The target is Addiction module toxin RelE from Bifidobacterium, possibly one domain of the full protein.

Target sequence: MNSELRRIAFTPEYLQDLKRLKKKHVDVHAIDAAVRAIMQRETSLLATKYRDHALGGQWRGFRELHISGDWLLIYCINDDALTLVLTRTGSHDRLLSSRVDARTIRGYRRL

Starting nanobody, numbered straight along the chain: QVQLQESGGGLVQAGGSLRLSCVASGRTVSELYVVWFRQAPGKERKFVAAIYDGYTSYAESVKGRFTISRDNAKNTVHLQMNSLKPEDTAVYYCHSYIISEAEEYWGKGTQVTVSS

Co-folded model of the target and the binder:
């Protein structure tokens, strides 16, 4: 991996999202393979299996991928710190509702 | 849950070698994203090297001199440090992530001192 992401950070909301998914008996270990694909810059796998793409609007600077079905992982890369920020994970409707606070979203990138 | 124990630090002359070990307990080390950081007095912790699922990564300042590796039988990650320089003097910390738990763990650190 030439861009060599060196650290992983977790937002507090990512932790809460994981707890919610576990309560619904989702196997959250499926996230591990997606994170590996990001860290290793597996561009073809990200584009095909995970349908990885950039987000716009209030989520400018973030990307999303599909773990499976409606299950998303939202992340960003803080280039200055070479850090992958695992930002949110869960259903499309929960994560991408039009009422998401823009100030909160911008704060994720400072991790 | 997870405990990380570093060892192998010490005093060594410039040009010498040391091998650090980080023993994990509570989880199988092959499932962990393991990172070595170092911290010189009065400075911030800095990335040194990482290993995850067969992939390795190194800070530019240590490439070619340091090698990170994993020994699954002993549940240990090693940092082989060759051609040591006084600039490598620091406390070295083993650090780990568990992605599916959003958890991270730090060892207590091991001192490496490189004399000129």
């Amino acid at each position: 991996m030439n861009s060599e992401l060196r650290r992983i950070a977790f937002t507090p909301e990512y932790l809460q999202d994981l707890k919610r998914l576990k309560k619904k008996h989702v196997d959250v270990h499926a996230i591990d393979a997606a994170v590996r694909a990001i860290m290793q810059r597996e561009t073809s796998l990200l584009a095909t299996k995970y349908r990885d793409h950039a987000l716009g609007g209030q989520w400018r600077g973030f990307r999303e991928l599909h773990i499976s079905g409606d299950w998303l992982l939202i992340y960003c890369i803080n280039d200055d710190a070479l850090t992958l920020v695992l930002t949110r994970t869960g259903s499309h409707d929960r994560l991408l509702s039009s009422r998401v606070d823009a100030r909160t979203i911008r704060g994720y990138r400072r991790l | 849950q997870v405990q990380l124990q570093e060892s192998g630090g010490g005093l060594v002359q410039a040009g010498g070698s040391l091998r650090l070990s980080c023993v994990a307990s509570g989880r199988t080390v092959s499932e962990l994203y393991v990172v070595w950081f170092r911290q010189a007095p009065g400075k911030e912790r800095k990335f040194v090297a990482a290993i995850y699922d067969g992939y390795t990564s190194y800070a530019e300042s240590v490439k070619g001199r340091f090698t990170i590796s994993r020994d699954n039988a002993k549940n240990t990650v090693h940092l082989q440090m060759n051609s040591l320089k006084p600039e490598d003097t620091a406390v070295y910390y083993c650090h780990s992530y568990i992605i599916s738990e959003a958890e991270e763990y730090w060892g207590k650190g091991t001192q490496v001192t490189v004399s000129s």

Every structure and every shift in binding described here is computed; none has been measured.

## Candidate 1: Tyr55, Tyr58 and Glu101

Three changes come together: Tyr55 to Asp and Tyr58 to Leu in CDR2, and Glu101 to Asn in CDR3. In the starting design, Tyr55 packs against the target's Gln40, Tyr58 only grazes its Arg6, and Glu101 forms a salt bridge with its Lys22.

When all three are introduced into the starting design, binding to the target is predicted to weaken, so the start remains the best design so far. The model gives no pose firm enough to read new contacts from. Asn carries no charge to pair with Lys22, which may be part of the cause, but the three changes are not separated.

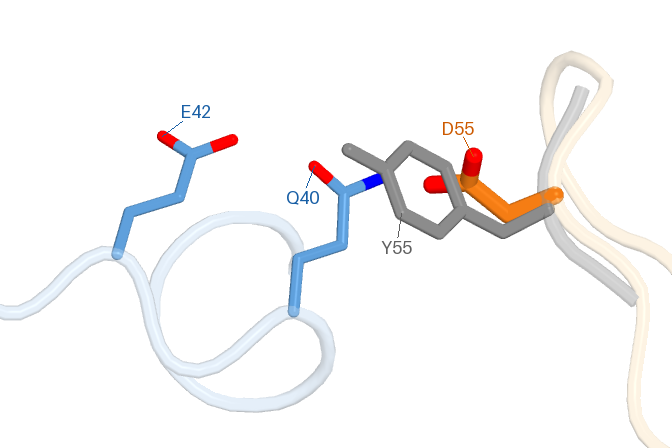
Tyr55 to Asp laid onto the earlier design's pose, near target residues Gln40 and Glu42, with the old side chain gray, the new one orange and the target blue. These views use one predicted model apiece and draw its polar contacts as dashes; the description keeps to bonds found in a majority of the models.

## Candidate 2: Ile99

The change is Ile99 to Leu, in CDR3. Ile99 sits among the target's Ile8, Phe10 and Val35, and its backbone hydrogen-bonds to Tyr14.

Bearing the Leu99 substitution, the binder is predicted to bind the target less strongly, and the change is dropped. Its contacts can't be read with any confidence. Leu is as greasy as Ile and about the same size, so the difference may lie in side-chain shape, though the contacts don't show this.

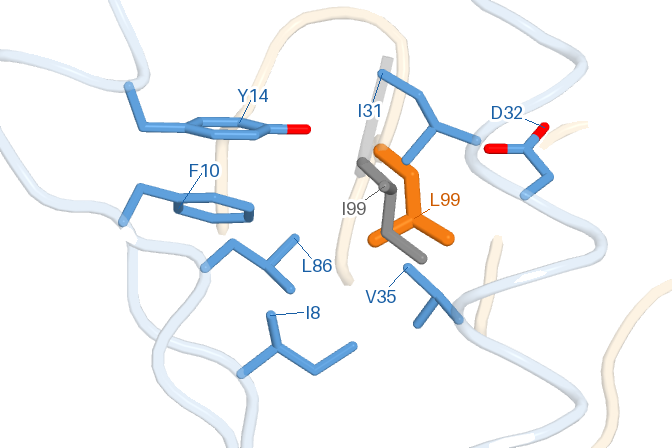
Ile99 to Leu, with target residues Ile8, Phe10, Tyr14, Ile31, Asp32, Val35 and Leu86.

## Candidate 3: Tyr33 to Leu

Tyr33, in CDR1, becomes Leu. The tyrosine packs on the target's Ile8 and Met39.

The Leu33 variant has a lower predicted affinity for the target than the best design so far, which stays as it is. Again the modelled pose is too uncertain to give new contacts. Leu keeps the greasy character but loses the flat aromatic ring, and that is a likely reason for the drop.

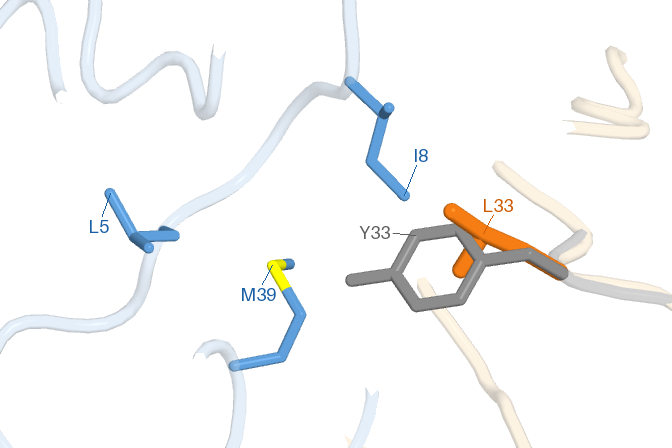
Tyr33 to Leu laid onto the earlier design's pose, with target residues Leu5, Ile8 and Met39.

## Candidate 4: Tyr52, Tyr58 and Ala59

This candidate combines three CDR2 changes: Tyr52 to Val, Tyr58 to Phe and Ala59 to Ile. Tyr52 packs on the target's Arg36, while Tyr58 and Ala59 each make only slight contact with its Arg6.

When these changes are introduced into the best design so far, predicted binding is essentially unchanged, and they are not carried forward. Val52 still packs on Arg36 and adds a backbone hydrogen bond to Gln40. Phe58 now lies lightly against Glu4, Ile59 stays near Arg6, and the binder's Ile99 picks up packing on Leu86. The small gains may be offset by the loss of tyrosine's larger surface.

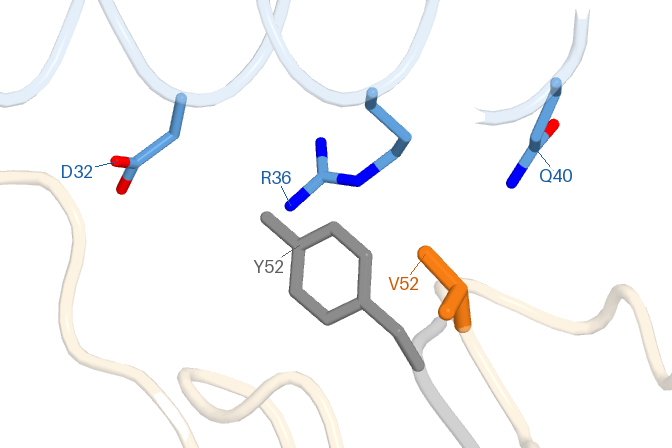
Tyr52 to Val, with target residues Asp32, Arg36 and Gln40.

## Candidate 5: Ser100 to Gly

Ser100, in CDR3, becomes Gly. The serine packs on the target's Val28 and His29, hydrogen-bonds to His29, and makes a backbone hydrogen bond to Lys22.

Bearing Gly100, the binder is predicted to bind the target less strongly, so the serine stays. No reliable contacts can be described for the glycine. It has no side chain to place against Val28 and His29, which probably accounts for the loss.

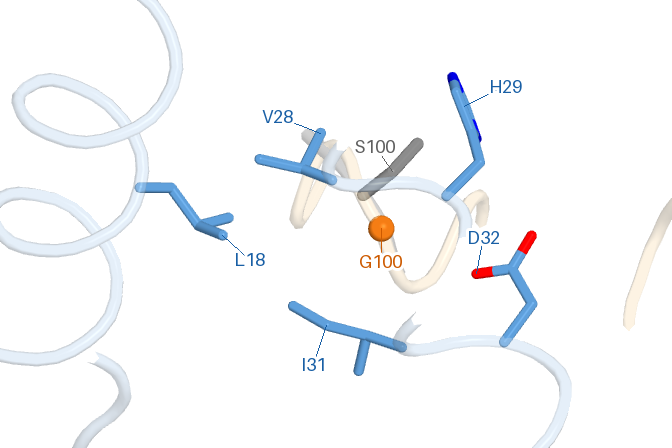
Ser100 to Gly, with target residues Leu18, Val28, His29, Ile31 and Asp32.

## Candidate 6: Tyr33 and Ser57

Two changes are paired: Tyr33 to Phe in CDR1 and Ser57 to Asn in CDR2. Tyr33 packs on the target's Ile8 and Met39; Ser57 only brushes Glu4.

The Phe33 and Asn57 variant has a higher predicted target affinity than the best design so far and takes its place. Phe33 keeps the packing on Ile8 and Met39, so the tyrosine's hydroxyl seems dispensable here. Asn57 packs on Gln40. Which change brings the gain, or whether both do, is not resolved.

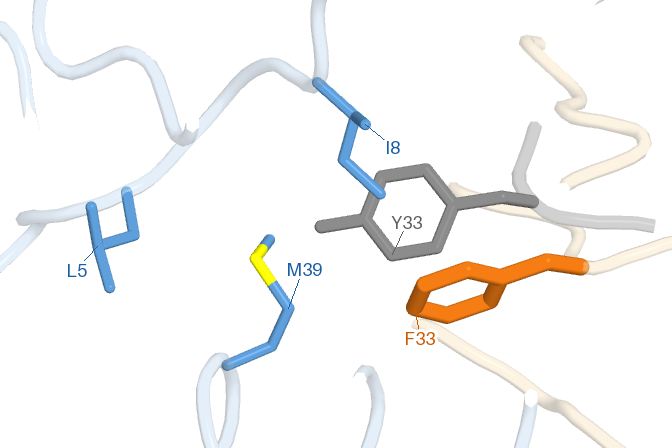
Tyr33 to Phe, with target residues Leu5, Ile8 and Met39.

## Candidate 7: Tyr55 to Lys

Tyr55, in CDR2, becomes Lys. In the current best design this tyrosine packs on the target's Arg36.

When Lys55 is introduced into the best design so far, predicted binding is left about where it was, and the tyrosine is kept. Lys55 packs on Gln40 instead of Arg36. One modest contact replaces another, which fits the flat result.

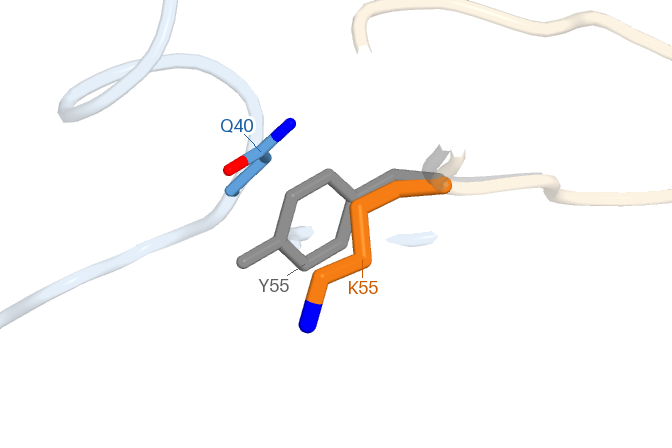
Tyr55 to Lys beside target residue Gln40, with the old binder laid onto the new pose.

## Candidate 8: Tyr52, Ile99 and Ser100

Three changes arrive together: Tyr52 to Arg in CDR2, with Ile99 to Leu and Ser100 to Arg in CDR3. Tyr52 hydrogen-bonds to the target's Asp32 and packs on Asp32 and Arg36. Ile99 packs on Ile8, Phe10, Ile31, Val35 and Leu86, with a backbone hydrogen bond to Tyr14. Ser100 packs on Val28, hydrogen-bonds to His29, and has a backbone hydrogen bond to Lys22.

Bearing all three substitutions, the binder is predicted to bind the target far less strongly, and none is kept. The model settles on no dependable pose. Two added positive charges close to the target's Lys22 and Arg36 may be unwelcome, but the combination can't be taken apart.

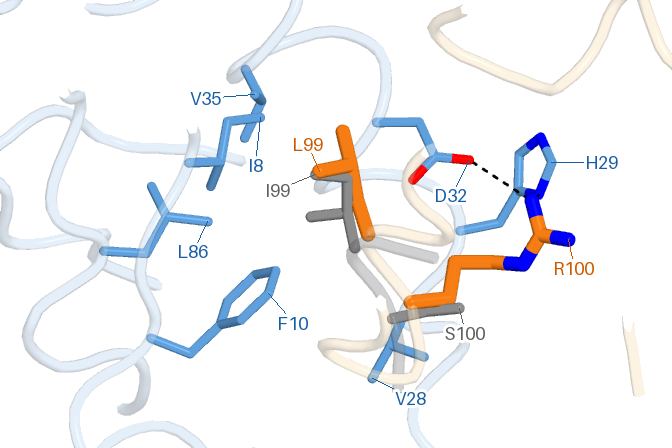
Ile99 to Leu and Ser100 to Arg, with target residues Ile8, Phe10, Val28, His29, Asp32, Val35 and Leu86.

## Candidate 9: Tyr97 to Gln

Tyr97, in CDR3, becomes Gln. The tyrosine packs on the target's Arg7, Ile8 and Phe10, and its side chain hydrogen-bonds to the backbone of Ile8.

The Gln97 variant has a higher predicted target affinity and becomes the best design so far. Gln97 retains the hydrogen bond to Ile8's backbone and packs on Ile8 alone. Elsewhere, Phe33 now packs on Arg7, Asp53 forms a salt bridge with Arg36, and Tyr55's side chain hydrogen-bonds to the backbone of Ser3. Backbone hydrogen bonds from Ile99 to Tyr14 and from Ser100 to Lys22 disappear, as does Ala102's packing on Tyr14. A less bulky polar side chain that still makes the key hydrogen bond may suit this spot better.

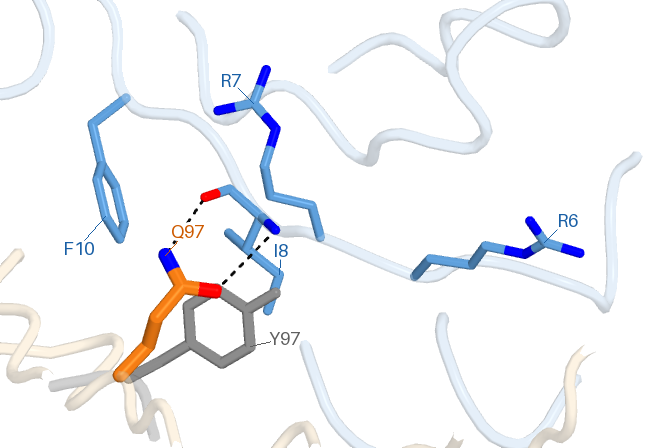
Tyr97 to Gln, with target residues Arg6, Arg7, Ile8 and Phe10.

## Candidate 10: the binder's Val35

The binder's own Val35, in CDR1, becomes Trp. It makes only light contact with the target's Arg6.

When Trp35 is introduced into the best design so far, binding to the target is predicted to weaken, and the valine stays. Trp35 does pack on Ile8, but Phe33 loses Arg6, Arg7 and Met39 and turns up against Arg36, while Tyr52 gains packing on Gln40. The large ring probably crowds Phe33 out of its place.

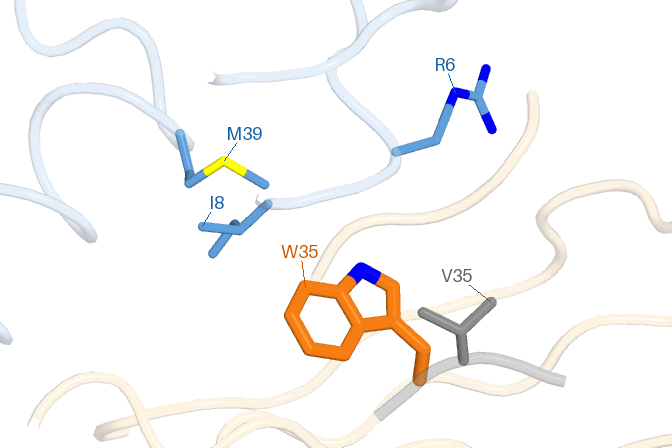
The binder's Val35 to Trp, with target residues Arg6, Ile8 and Met39.

## Candidate 11: Asn57 and Ala102

Asn57 to Leu in CDR2 is joined by Ala102 to Pro in CDR3. Asn57's side chain hydrogen-bonds to the backbone of the target's Glu4 and Leu5 and packs on Glu4; Ala102 packs on Phe10.

Bearing both substitutions, the binder is predicted to bind the target much less strongly, and both are dropped. The new contacts can't be modelled with confidence. Leu's side chain cannot form Asn57's hydrogen bonds, a plausible contributor, but the proline's share is unknown.

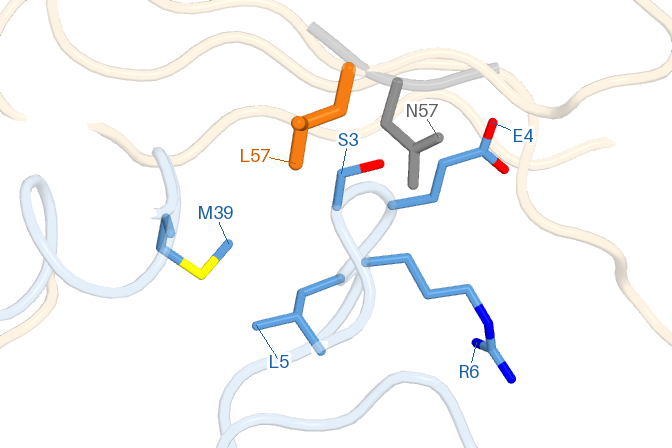
Asn57 to Leu, with target residues Ser3, Glu4, Leu5, Arg6 and Met39.

## Candidate 12: Asp53 to Gly

Asp53, in CDR2, becomes Gly. The aspartate packs on the target's Arg36 and forms a salt bridge with it.

The Gly53 variant has a higher predicted target affinity than the best design so far and replaces it. Gly53 itself only skims Arg36 and Gln40. Around it, Tyr52 gains packing on the target's Val35, and the backbones of Gly54 and Tyr55 both hydrogen-bond to Gln40, though Tyr55's side chain gives up the backbone of Ser3. These new contacts may more than repay the lost salt bridge.

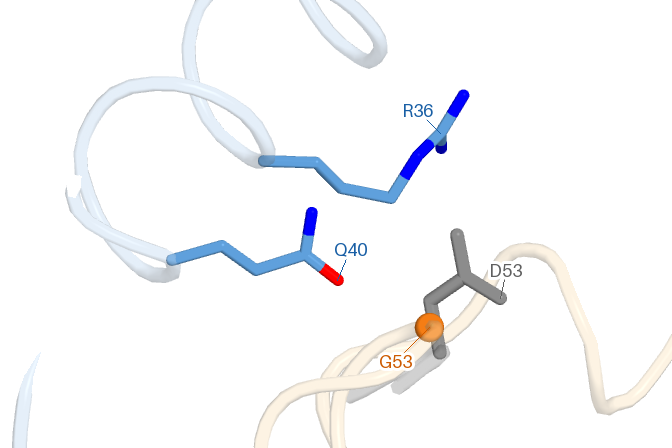
Asp53 to Gly, with target residues Arg36 and Gln40.

## Candidate 13: Phe33 and Gly54

Phe33 to Thr in CDR1 is combined with Gly54 to Asn in CDR2. Phe33 packs on the target's Arg6, Arg7, Ile8 and Met39, while Gly54 makes a backbone hydrogen bond to Gln40.

When the pair is introduced into the best design so far, predicted binding is greatly weakened, and neither change is kept. Thr33 has only a faint contact with Ile8. Asn54 preserves the backbone hydrogen bond, Gln97 packs on Ile8, and Ser100 hydrogen-bonds to His29. The small, polar threonine can't replace the aromatic packing, a likely cause, although the Asn54 change is not tested apart from it.

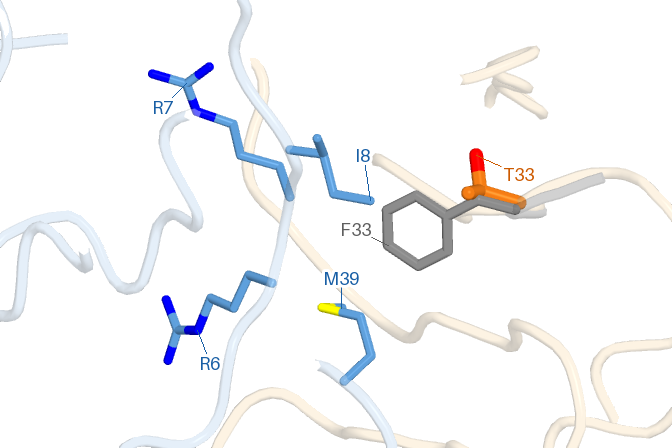
Phe33 to Thr, with target residues Arg6, Arg7, Ile8 and Met39.

## Candidate 14: Glu101 to Gly

Glu101, in CDR3, becomes Gly on its own. The glutamate holds a salt bridge with the target's Lys22.

Bearing Gly101, the binder is predicted to bind the target far less strongly, so the glutamate remains. Gly101 has no lasting contact with the target. Gln97 gains packing on Ile8 and Ala102 on Leu15, but Ile99 leaves Phe10, and the backbone hydrogen bonds from Gly54 and Tyr55 to Gln40 vanish. Losing the negative charge opposite Lys22 is the probable reason.

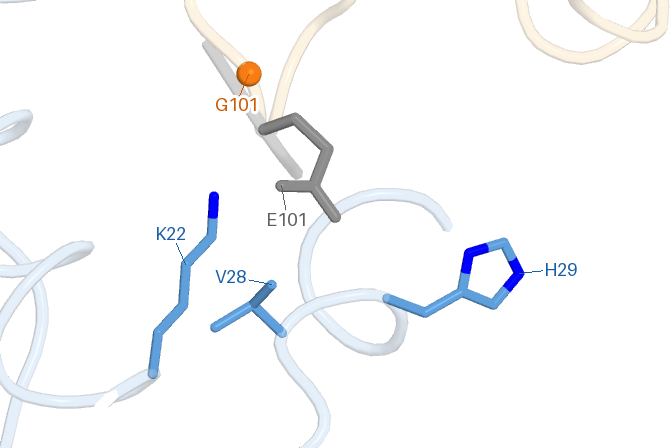
Glu101 to Gly, with target residues Lys22, Val28 and His29.

## Candidate 15: Tyr52, Gln97 and Ser100

The changes are Tyr52 to Trp in CDR2, and Gln97 to Tyr and Ser100 to Leu in CDR3. Tyr52 packs on the target's Ile8, Val35, Arg36 and Met39. Gln97's side chain hydrogen-bonds to Ile8's backbone. Ser100 packs on Val28 and His29 and hydrogen-bonds to Asp32 through both side chain and backbone.

The triple variant's predicted target affinity is far lower than that of the best design so far, which stands. Trp52 packs on Asp32, Val35 and Arg36. Tyr97 keeps the hydrogen bond and packs on Arg7, Ile8 and Phe10. Leu100 packs on Val28, His29, Ile31 and Asp32, with a backbone hydrogen bond to Lys22. Ile99 and Ala102 also gain contacts, while Phe33 loses Arg6 and Arg7 and Gly54 loses Gln40. With so much gained, the contacts don't explain the size of the drop.

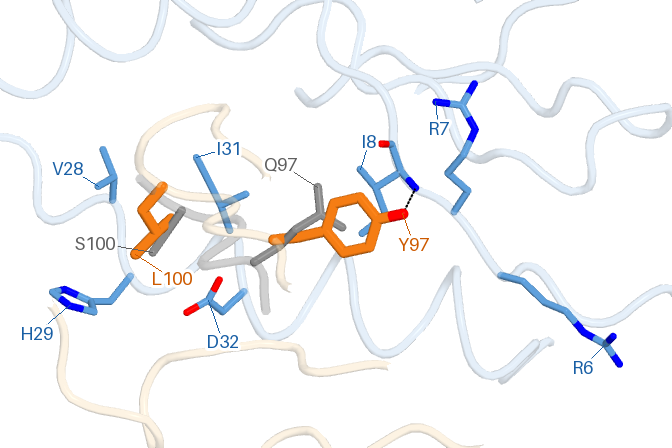
Ser100 to Leu and Gln97 to Tyr, with target residues Arg6, Arg7, Ile8, Val28, His29, Ile31 and Asp32.

## Candidate 16: Thr28, Thr56 and Ser100

Thr28 to Ala in CDR1, Thr56 to Ile in CDR2 and Ser100 to Ile in CDR3 come as a set. Neither threonine has a stable contact with the target. Ser100 packs on Val28 and His29 and hydrogen-bonds to Asp32 through side chain and backbone.

When the set is introduced into the best design so far, binding to the target is predicted to improve, and all three changes are carried forward. Ala28 and Ile56 still make no stable contact. Ile100 packs on Val28 and His29, and its backbone hydrogen-bonds to Lys22. Tyr52 gains a hydrogen bond to Asp32, Gln97 packs on Ile8, and Ile99's backbone hydrogen-bonds to Tyr14. Ile100's greasy side chain may suit Val28, but the set is not split.

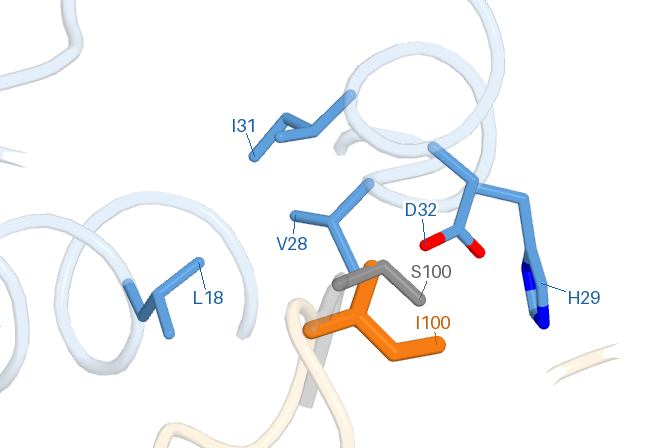
Ser100 to Ile, with target residues Leu18, Val28, His29, Ile31 and Asp32.

## Candidate 17: Tyr52, Ile99 and Ile100

Tyr52 to Glu in CDR2 joins Ile99 to Leu and Ile100 to Val in CDR3. Tyr52 hydrogen-bonds to the target's Asp32 and packs on Val35, Arg36 and Met39. Ile99 packs on Ile8, Phe10, Val35 and Leu86, and Ile100 on Val28 and His29; their backbones hydrogen-bond to Tyr14 and Lys22 respectively.

Bearing these substitutions, the binder is predicted to bind the target far less strongly, and none is kept. No trustworthy pose emerges. Glu52 would bring a negative charge near Asp32, which may contribute, but the three effects are tangled.

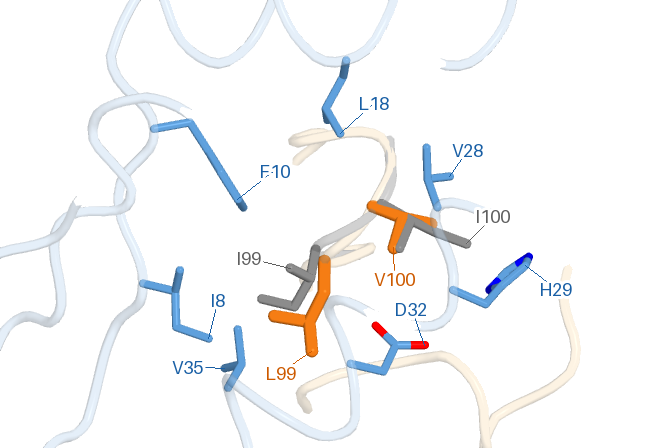
Ile99 to Leu and Ile100 to Val, with target residues Ile8, Phe10, Leu18, Val28, His29, Asp32 and Val35.

## Candidate 18: Tyr52 to Gly

Tyr52, in CDR2, becomes Gly with nothing else altered. The tyrosine hydrogen-bonds to the target's Asp32 and packs on Val35, Arg36 and Met39.

The Gly52 variant has a far lower predicted target affinity than the best design so far, and the tyrosine stays. Gly52 makes no lasting contact, Ile99 loses Leu86, and Ala102 gains Leu15. Removing the whole side chain, with its packing and hydrogen bond, likely explains the fall.

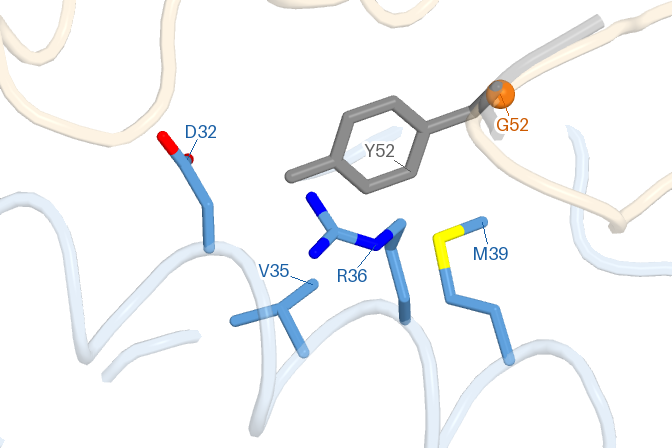
Tyr52 to Gly, with target residues Asp32, Val35, Arg36 and Met39.

## The best design overall

The best design is the one reached with Candidate 16, and its predicted binding is far stronger than the start's. It carries Ala28, Phe33, Gly53, Ile56, Asn57, Gln97 and Ile100.

Final sequence: QVQLQESGGGLVQAGGSLRLSCVASGRAVSELFVVWFRQAPGKERKFVAAIYGGYINYAESVKGRFTISRDNAKNTVHLQMNSLKPEDTAVYYCHSQIIIEAEEYWGKGTQVTVSS

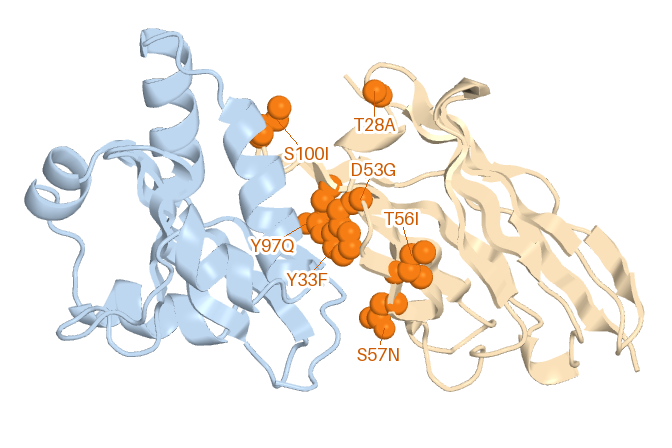
The whole final complex, with the target pale blue, the binder pale orange and the side chains that differ from the start shown as orange spheres.

## What this target wants from a binder

The predictions favor an aromatic side chain at position 33, against the target's Arg6, Arg7, Ile8 and Met39. Phe serves well, Leu is worse, and Thr does badly in a paired change. They also favor Tyr at 52, which reaches Asp32, Val35, Arg36 and Met39. Gly there is very costly, though Val holds level in an earlier combination.

In CDR3, Glu101 should keep its negative charge facing Lys22. Ile99 fills the greasy patch around Ile8, Phe10, Val35 and Leu86, and even Leu is predicted to be worse. Position 100 needs a side chain beside Val28 and His29: Gly weakens binding, and Ile appears in a successful set, though its own share is unproven. Gln is favored over Tyr at 97, where it hydrogen-bonds to Ile8's backbone.

In CDR2, Gly at 53 is favored over Asp despite the lost salt bridge. Asn57 looks useful for its hydrogen bonding to the backbone of Glu4, but it is never tested alone. Position 55 tolerates Lys in place of Tyr.

The predictions advise against a bulky Trp at the binder's position 35, where it disturbs Phe33. They also give reason for caution about extra positive charge near Lys22 and Arg36, and negative charge near Asp32, though both warnings rest on combined changes.